# An Antibody Fv on a Bacterial Nucleotidyl Transferase Domain: Reading the Interface Mutation by Mutation

The target is a polymerase nucleotidyl transferase domain-containing protein from Bacteria.

Target sequence: MERGTLGSRGERYNQHGDAMSNPAEVLAVLAGHLPELHTHAVSGLWVFGSAARGELRPDSDVDVLVEFDRPVSLFEFSRLRRRLEHLLGRRVDLVTRDALKPQMRERILNEAVRAA

Starting antibody Fv, heavy chain then light chain: VH: EVQLVESGGGLVQPGGSLRLSCAASGFTFSDSEMNWVRQAPGKGLEWVSYITDSSGMTYYADSVKGRFTISRDNAKNSLYLQMNSLRAEDTAVYYCARDEVYYDDYLTYEYLAYWGQGTLVTVSS VL: DIVMTQSPLSLPVTPGEPASISCRSSQSLLVNYGNSLLDWYLQKPGQSPQLLIYLVSNRYSGVPDRFSGSGSGTDFTLKISRVEAEDVGVYYCMQNLKSITFGQGTRLEIK

Modelled complex:
Amino acid sequence: MERGTLGSRGERYNQHGDAMSNPAEVLAVLAGHLPELHTHAVSGLWVFGSAARGELRPDSDVDVLVEFDRPVSLFEFSRLRRRLEHLLGRRVDLVTRDALKPQMRERILNEAVRAA
Amino acid sequence: EVQLVESGGGLVQPGGSLRLSCAASGFTFSDSEMNWVRQAPGKGLEWVSYITDSSGMTYYADSVKGRFTISRDNAKNSLYLQMNSLRAEDTAVYYCARDEVYYDDYLTYEYLAYWGQGTLVTVSS
Amino acid sequence: DIVMTQSPLSLPVTPGEPASISCRSSQSLLVNYGNSLLDWYLQKPGQSPQLLIYLVSNRYSGVPDRFSGSGSGTDFTLKISRVEAEDVGVYYCMQNLKSITFGQGTRLEIK
Repeated sequence: MERGTLGSRGERYNQHGDAMSNPAEVLAVLAGHLPELHTHAVSGLWVFGSAARGELRPDSDVDVLVEFDRPVSLFEFSRLRRRLEHLLGRRVDLVTRDALKPQMRERILNEAVRAA
Repeated sequence: EVQLVESGGGLVQPGGSLRLSCAASGFTFSDSEMNWVRQAPGKGLEWVSYITDSSGMTYYADSVKGRFTISRDNAKNSLYLQMNSLRAEDTAVYYCARDEVYYDDYLTYEYLAYWGQGTLVTVSS
Repeated sequence: DIVMTQSPLSLPVTPGEPASISCRSSQSLLVNYGNSLLDWYLQKPGQSPQLLIYLVSNRYSGVPDRFSGSGSGTDFTLKISRVEAEDVGVYYCMQNLKSITFGQGTRLEIK
């Protein structure tokens, strides 16, 4: 069993090297944890931005769009974001549809790739 | 060594304002999620407010929402609590507290591992 | 919010004897894989709170093995197998499921 602690989010996932530079690997990891994601009230999960376009740089965030099947608190949202960062070994920019700026919403939704 | 030092407490009249600070050292402040927790004299612990690391998302207990504002200055390694429209029931020792993130194969979880020594706010006429 | 109710609120104990503190939540704290999001804190006289036990039963670094936690869902217990003078203080349970709420506290004192 792998376990540990982080005082900040940086050290563990910054030390995995290039593991999550591959968009297909990002999607595969997320898809492989579908039952767990459902325990966070997730009803849909998509990757967009540089990861969806195959342009993910080693130091960039993974942009993730989430949909929930019920309202979630900020604590629940933050816990999901931290879990996604742990699973991907990268910083995650987690957003909902309502948080997308209107002028960018159509473009983001058209490029988004469903992971779960 | 993680250190959290609160300051800015004091005596203030009802309806007044006060700004608390928490100076942080010994960790990467900008990557940490931070909390304010208070304790009225002779009473238990009450969570007050929470701020995320980089996005600056904030959340408040219902008892302080609309009157208190949590903020951070990552360049100064500092956490703040702006308290407006103070009431007698806001009298308490105020602690800043930092999350530690636990993880294993099953979950990622946070708990309040590090606490400052607190600063006393007294709201009295 | 989830209400956390502790019992007893005052616990006088003879040194060397066991102590037991109950904590009940108004909603289940259960999440995946049998975990419940329940922690215990100790506030010694004149000190800031300190983490004692996280996720029901895991002792935080430096916490003696005479402290143990148990429970699941809505009912949780902190036990001290043999109370020592340094254990005096107020014990709080805390849930971290959808928000943060603490129990009222249990004051442990030497009688």

Nobody has measured binding here: the structures and the effects of every mutation are computed by a structure prediction model. Residues are numbered sequentially along each chain.

## The CDR-H3 loop and the target's N-terminal stretch

The first variant carries heavy-chain Tyr50→Gln/Tyr102→Arg/Thr108→Ile. Against the baseline, here the starting design, it is less likely to bind, by the model. In CDR-H2, Tyr50 lies against target Phe75 and hydrogen-bonds to target Ser78; Gln50 keeps the first contact and loses the second. In CDR-H3, Tyr102 covers target Arg3 and Thr5 and hydrogen-bonds to Arg3, whereas Arg102 brings a second positive charge up to that arginine. Thr108 gives up its hydrogen bond to target Arg83 when it becomes Ile. The whole pose also shifts, and heavy-chain Glu33 loses its salt bridge with target Arg81. Repulsion between Arg102 and target Arg3 probably contributes, but three mutations came together and none can be blamed alone. The baseline stays.

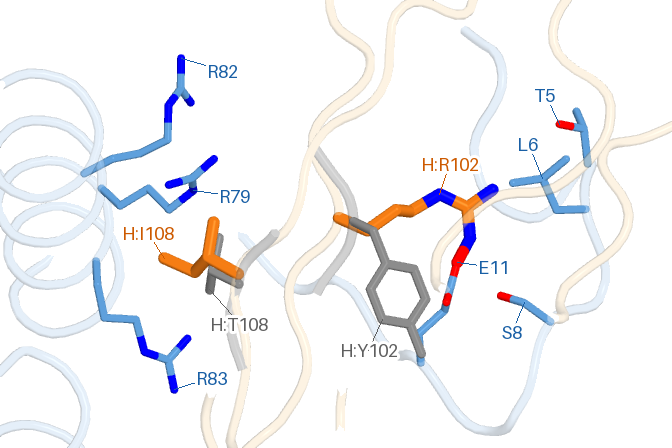
Heavy-chain Thr108→Ile and Tyr102→Arg near target Arg3's neighbours Thr5 and Leu6 and near Arg82 and Arg83, with the old side chains gray, the new ones orange and the target's residues blue. Throughout, dashed lines are the polar contacts of just the one model drawn; the discussion ignores those that don't recur across predictions.

The next variant combines heavy-chain Tyr102→Phe/Tyr106→Ile/Thr108→Val with light-chain Leu37→Phe. Its modelled interface deteriorates, so the baseline is kept. Phe102 only grazes target Arg3, Gly4 and Thr5, without the hydrogen bond Tyr102 made to Arg3. Ile106 leaves target Met1, which Tyr106 had covered. Val108 still touches target Arg83 but cannot hydrogen-bond to it through its side chain. In the light chain, Phe37 does gain contact with target Arg79, which Leu37 merely brushed. A plausible reading is that removing polar groups beside charged arginines costs more than the new ring returns, though the variant does not separate the four changes.

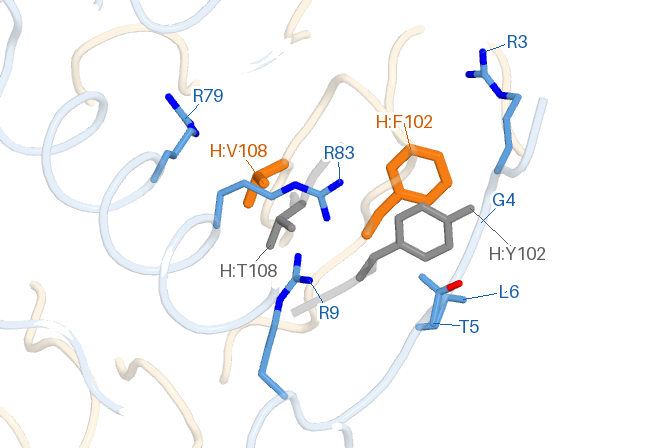
Heavy-chain Thr108→Val and Tyr102→Phe, with target Arg3, Gly4, Thr5 and Arg83 among the residues drawn.

Heavy-chain Asp104→Tyr comes alone, which makes it easier to interpret. This variant is less likely to bind, by the model, and is not carried forward. Asp104 sits in CDR-H3 against target Arg3, while its backbone hydrogen-bonds to target Arg83. Tyr104 keeps the backbone bond but moves its side chain to target Glu2. Nearby, heavy-chain Val101 trades its backbone pairing with target Leu6 for one with Gly7, and heavy-chain Arg98 loses its contacts with Gly7. The likeliest explanation is size: a large ring in place of a small side chain seems to disturb how the loop settles.

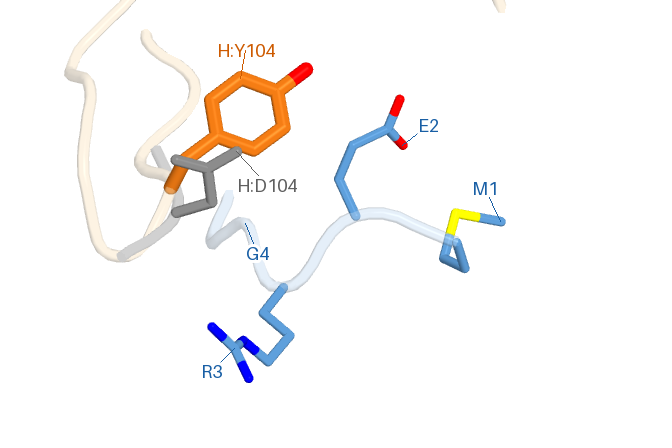
Heavy-chain Asp104→Tyr beside target Met1, Glu2, Arg3 and Gly4.

Another single mutation, heavy-chain Tyr111→Lys, lies further along CDR-H3. The modelled interface is essentially unchanged, and the baseline remains in place. Both Tyr111 and Lys111 do no more than graze target Thr5. With so little contact before or after, the change in chemistry presumably has little to act on.

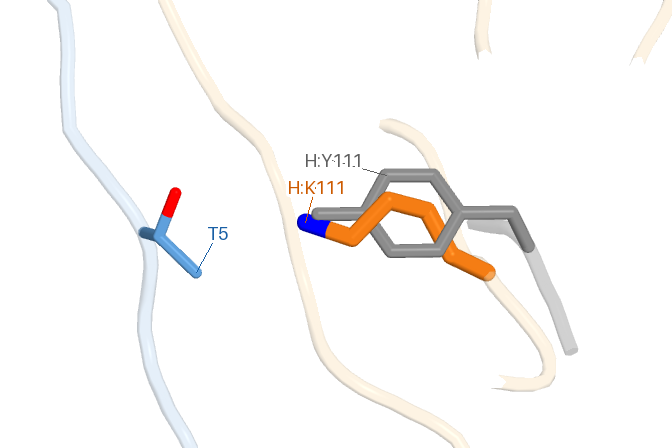
Heavy-chain Tyr111→Lys near target Thr5.

## CDR-H2 over the hydrophobic patch and its charged rim

Attention now turns largely to CDR-H2, with heavy-chain Tyr50→Phe/Ser54→Arg/Asp99→Phe/Val101→Ser. The modelled interface improves, and this variant becomes the new baseline. Phe50 gives up the hydrogen bond to target Ser78 but lies against both Leu74 and Phe75. Phe99, in CDR-H3, also reaches target Phe75, where Asp99 had only skimmed Gly7. Ser101 preserves the backbone pairing with target Leu6. Arg54 has a mixed environment: it forms a salt bridge with target Glu85, yet sits close to the like-charged Arg9, Arg81 and Arg91. Greater nonpolar contact around target Phe75 probably helps, but the four mutations are not separated.

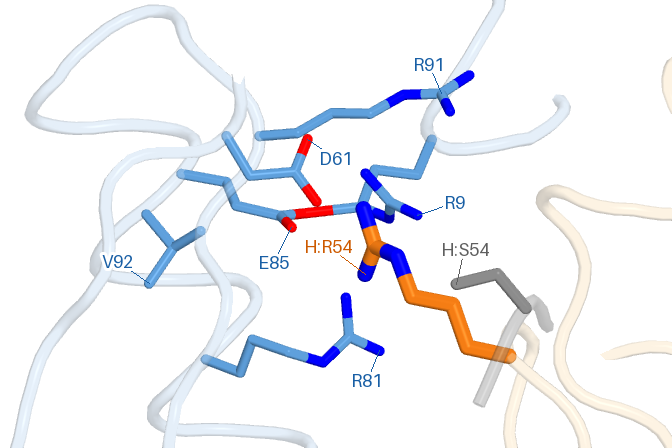
Heavy-chain Ser54→Arg among target Arg9, Asp61, Arg81, Glu85 and Arg91.

In CDR-H1, heavy-chain Asp31→Tyr is tested by itself. By the model, this variant is about as likely to bind as the baseline, which therefore stands. Asp31 forms a salt bridge with target Arg91; Tyr31 just brushes that residue. Losing a pair of opposite charges might be expected to hurt, and the contacts do not explain why it makes no visible difference.

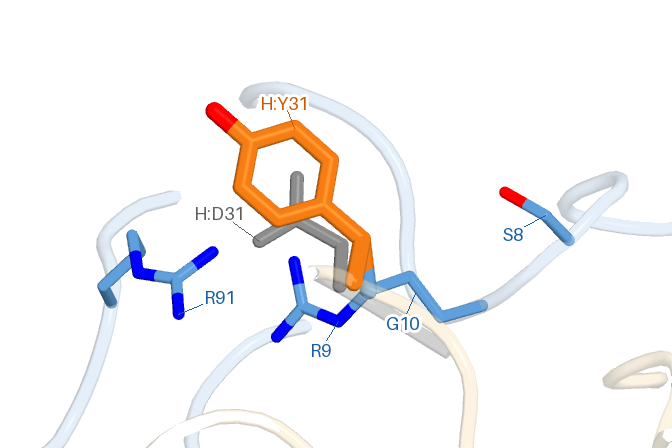
Heavy-chain Asp31→Tyr near target Ser8, Arg9, Gly10 and Arg91.

A broader variant has heavy-chain Phe50→Tyr/Thr52→Tyr/Asp104→Tyr/Asp105→His. It is less likely to bind, by the model, and the baseline is unchanged. On paper there is plenty to like: Tyr50 regains the hydrogen bond to target Ser78, and Tyr52 spreads over target Leu74, Phe77, Ser78 and Arg81, with a hydrogen bond to Arg81. Tyr104 lies against target Arg3 and Gly4, and His105 against Glu2, both retaining backbone bonds to Arg83. Elsewhere, however, heavy-chain Tyr102 leaves target Arg3, Tyr103 leaves Leu6, and Leu107 loses its backbone bond to Arg83. Bulk at position 104 may again be unsettling CDR-H3, but the other three mutations could share the blame. More contacts do not guarantee a better prediction.

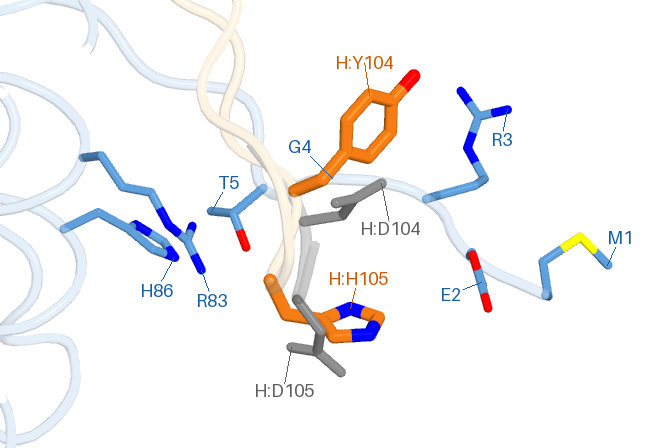
Heavy-chain Asp104→Tyr and Asp105→His, with target Met1, Glu2, Arg3, Gly4 and Arg83 among the residues drawn.

The following variant joins heavy-chain Met34→Glu/Asp53→Glu/Asp104→Ser to light-chain Ser99→Thr. The modelled interface neither improves nor deteriorates appreciably, so the baseline holds. Residue 34 has no lasting contact with the target in either form. Glu53 keeps the salt bridge Asp53 makes with target Arg81, loses the one with Arg9, and comes near the like-charged Glu85. Ser104 drops the side-chain contact with target Arg3 but keeps the backbone bond to Arg83. Light-chain Thr99 settles against target Phe75, which Ser99 only grazes. Small gains and losses may be cancelling out; at least in this combination, a small polar residue at 104 is tolerated.

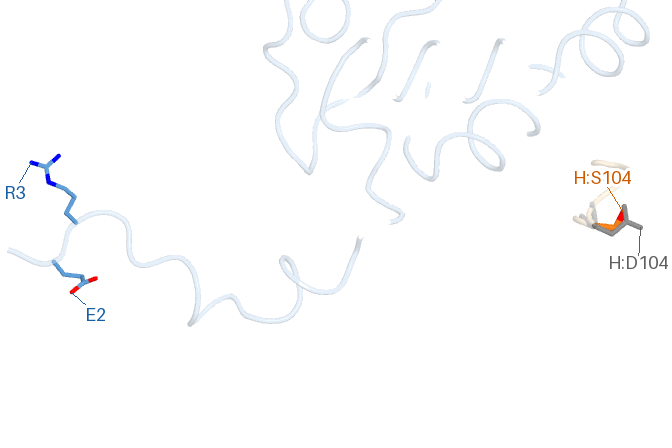
Heavy-chain Asp104→Ser beside target Glu2 and Arg3.

Back in CDR-H2, heavy-chain Ser55→Arg is made alone. This variant is more likely to bind, by the model, and becomes the baseline. Ser55 has no lasting target contact, while Arg55 forms a salt bridge with target Asp93. Neighbouring contacts rearrange too: heavy-chain Asp53 gains a salt bridge with target Arg82, while heavy-chain Glu110 loses one with the same residue. The simplest inference is that a positive side chain has found an unpaired negative partner at the rim.

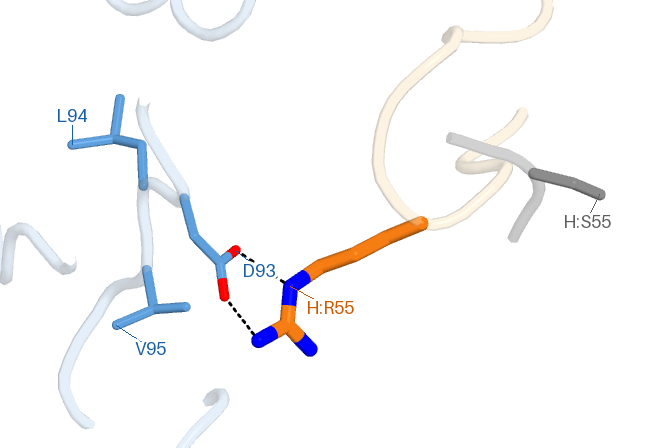
Heavy-chain Ser55→Arg near target Asp93, Leu94 and Val95, with the old binder laid onto the new pose.

## The light-chain loop and the edges of the heavy-chain site

Now heavy-chain Thr58→Met/Tyr109→Trp is paired with light-chain Leu97→Phe. The variant is far less likely to bind, by the model, and the baseline is retained. Heavy-chain Thr58 and Tyr109 start with only slight contact, to target Leu74 and Arg79 respectively, and their replacements have none that lasts. In CDR-L3, Leu97 offers a backbone hydrogen bond to target Arg79; Phe97 loses it and skims several residues instead, among them Arg70, Phe75 and Glu76. The pose shifts, and heavy-chain Thr108 comes away from target Arg83. The added bulk may be forcing the chains out of place, though which side chain matters most cannot be told.

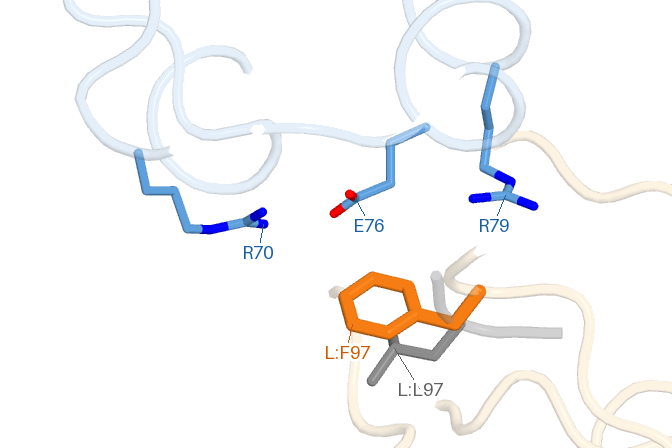
Light-chain Leu97→Phe near target Arg70, Glu76 and Arg79.

The rim of CDR-H2 changes again with heavy-chain Arg54→Lys/Leu107→Ile/Glu110→Asn. The modelled interface improves, giving a new baseline. Lys54 exchanges the salt bridge with target Glu85 for one with Asp61; it still lies against Arg81 and near the like-charged Arg91, but no longer crowds Arg9. Ile107 preserves the backbone bond to target Arg83. Asn110 surrenders a salt bridge with target Arg79 and only grazes its surroundings. Meanwhile, heavy-chain Asp53 gains a salt bridge with target Arg91. Less crowding of positive charge around residue 54 may help, but the three mutations remain inseparable.

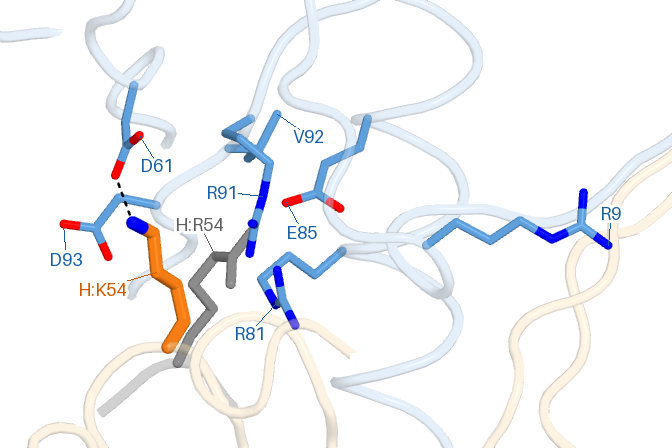
Heavy-chain Arg54→Lys among target Asp61, Arg81, Glu85, Arg91 and Asp93.

## The aromatic contacts at the centre

Next come heavy-chain Phe50→Tyr/Glu100→Ser/Ile107→Asp and light-chain Ile100→Tyr. The modelled interface deteriorates badly, and the baseline stays. Tyr50 keeps target Leu74 and Phe75 and adds a hydrogen bond to Ser78. Ser100 loses the contact Glu100 had with target Thr5. Asp107 gives up the backbone bond to target Arg83 and hydrogen-bonds to His40 instead. Light-chain Tyr100 still lies against target Phe75, as Ile100 did. More telling, perhaps, heavy-chain Phe99 leaves target Phe75 and Tyr103 leaves Leu6, which suggests a loosened nonpolar centre. No one mutation can be singled out.

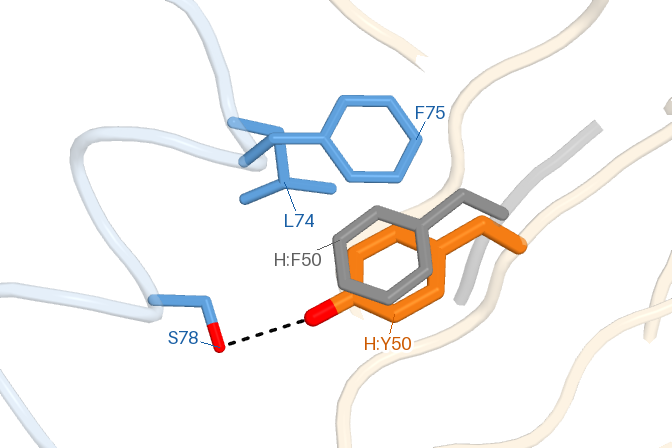
Heavy-chain Phe50→Tyr near target Leu74, Phe75 and Ser78.

Heavy-chain Phe50→Leu/Tyr103→Leu/Tyr109→Trp follows. This variant is far less likely to bind, by the model, so it is set aside. The model cannot settle on a placement, leaving no trustworthy new contacts to read. In the baseline, Phe50 covers target Leu74, Phe75 and Ser78, while Tyr103 touches Arg3, Gly4, Thr5, Leu6 and His86 and pairs through its backbone with Gly4. Tyr109 only skims Arg79. Losing two well-placed aromatic rings together is a reasonable suspect, but Trp109 cannot be excluded.

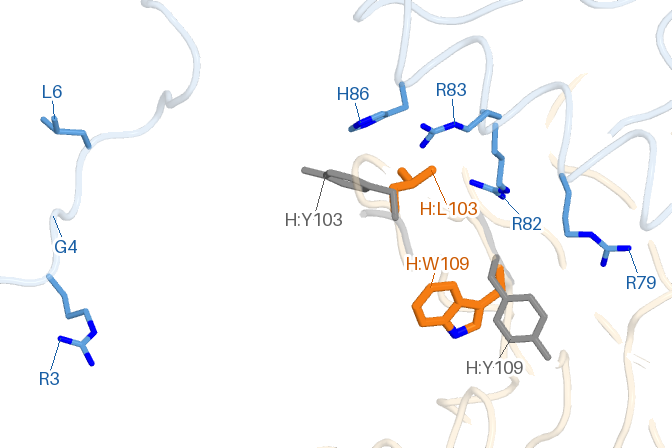
Heavy-chain Tyr103→Leu and Tyr109→Trp, with target Arg3, Gly4, Leu6, Arg79 and His86 among the residues drawn.

With heavy-chain Phe27→Leu/Glu100→Thr/Tyr106→Phe, the prediction stays level with the baseline, which is not replaced. Residue 27 makes no lasting target contact in either form. Thr100 merely grazes target Thr5 and Leu6, where Glu100 had fuller contact with Thr5. Phe106 covers target Met1 just as Tyr106 does, which is unsurprising for a nonpolar partner that an aromatic ring can cover without its hydroxyl.

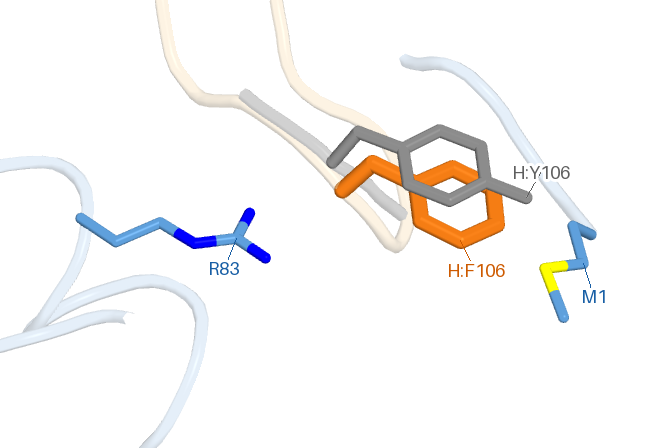
Heavy-chain Tyr106→Phe near target Met1 and Arg83.

## The complete interface

The best design overall is the variant that introduced Lys54, Ile107 and Asn110, building on Arg55 and, before it, Phe50, Phe99 and Ser101. By the model, it is far more likely to bind than the starting antibody.

Final antibody Fv, heavy chain then light chain: VH: EVQLVESGGGLVQPGGSLRLSCAASGFTFSDSEMNWVRQAPGKGLEWVSFITDKRGMTYYADSVKGRFTISRDNAKNSLYLQMNSLRAEDTAVYYCARFESYYDDYITYNYLAYWGQGTLVTVSS VL: DIVMTQSPLSLPVTPGEPASISCRSSQSLLVNYGNSLLDWYLQKPGQSPQLLIYLVSNRYSGVPDRFSGSGSGTDFTLKISRVEAEDVGVYYCMQNLKSITFGQGTRLEIK

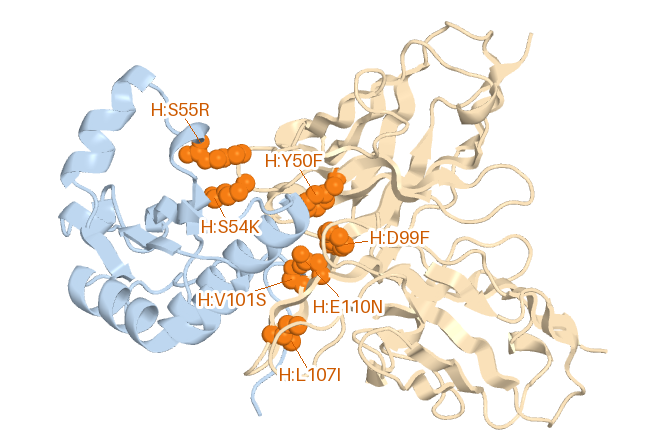
The whole final complex, with the target in pale blue, the binder in pale orange and the side chains that differ from the start as orange spheres.

## What this target wants from a binder

The predictions favor an aromatic, nonpolar centre over target Leu74 and Phe75. Heavy-chain Phe50 and Phe99 serve it in the best design, with light-chain Ile100 also against Phe75. Gln, Leu and a return to Tyr at position 50 all appear in variants that fare worse, though always alongside other mutations. Heavy-chain Tyr103 looks like a second anchor, on the target's N-terminal stretch; its one replacement, Leu, also came in company.

Around that centre, the predictions favor matching charge. The clearest case is heavy-chain Arg55 facing target Asp93, since it was tested alone. Lys54 beside target Asp61 is promising but not isolated. Heavy-chain Glu33 and Asp53 suit the target's Arg81 and Arg82, whereas Asp31 appears replaceable. Positive charge close to target Arg3 is best avoided.

In CDR-H3, the predictions favor a small residue at 104: Tyr does worse alone and in combination, while Ser is tolerated in a mixed variant. They also lean toward keeping Thr108, which can hydrogen-bond to target Arg83; Ile and Val both feature in weaker predictions. Bulky changes at light-chain 97 and heavy-chain 109 deserve caution, though neither was tested alone. Position 111 seems free to vary.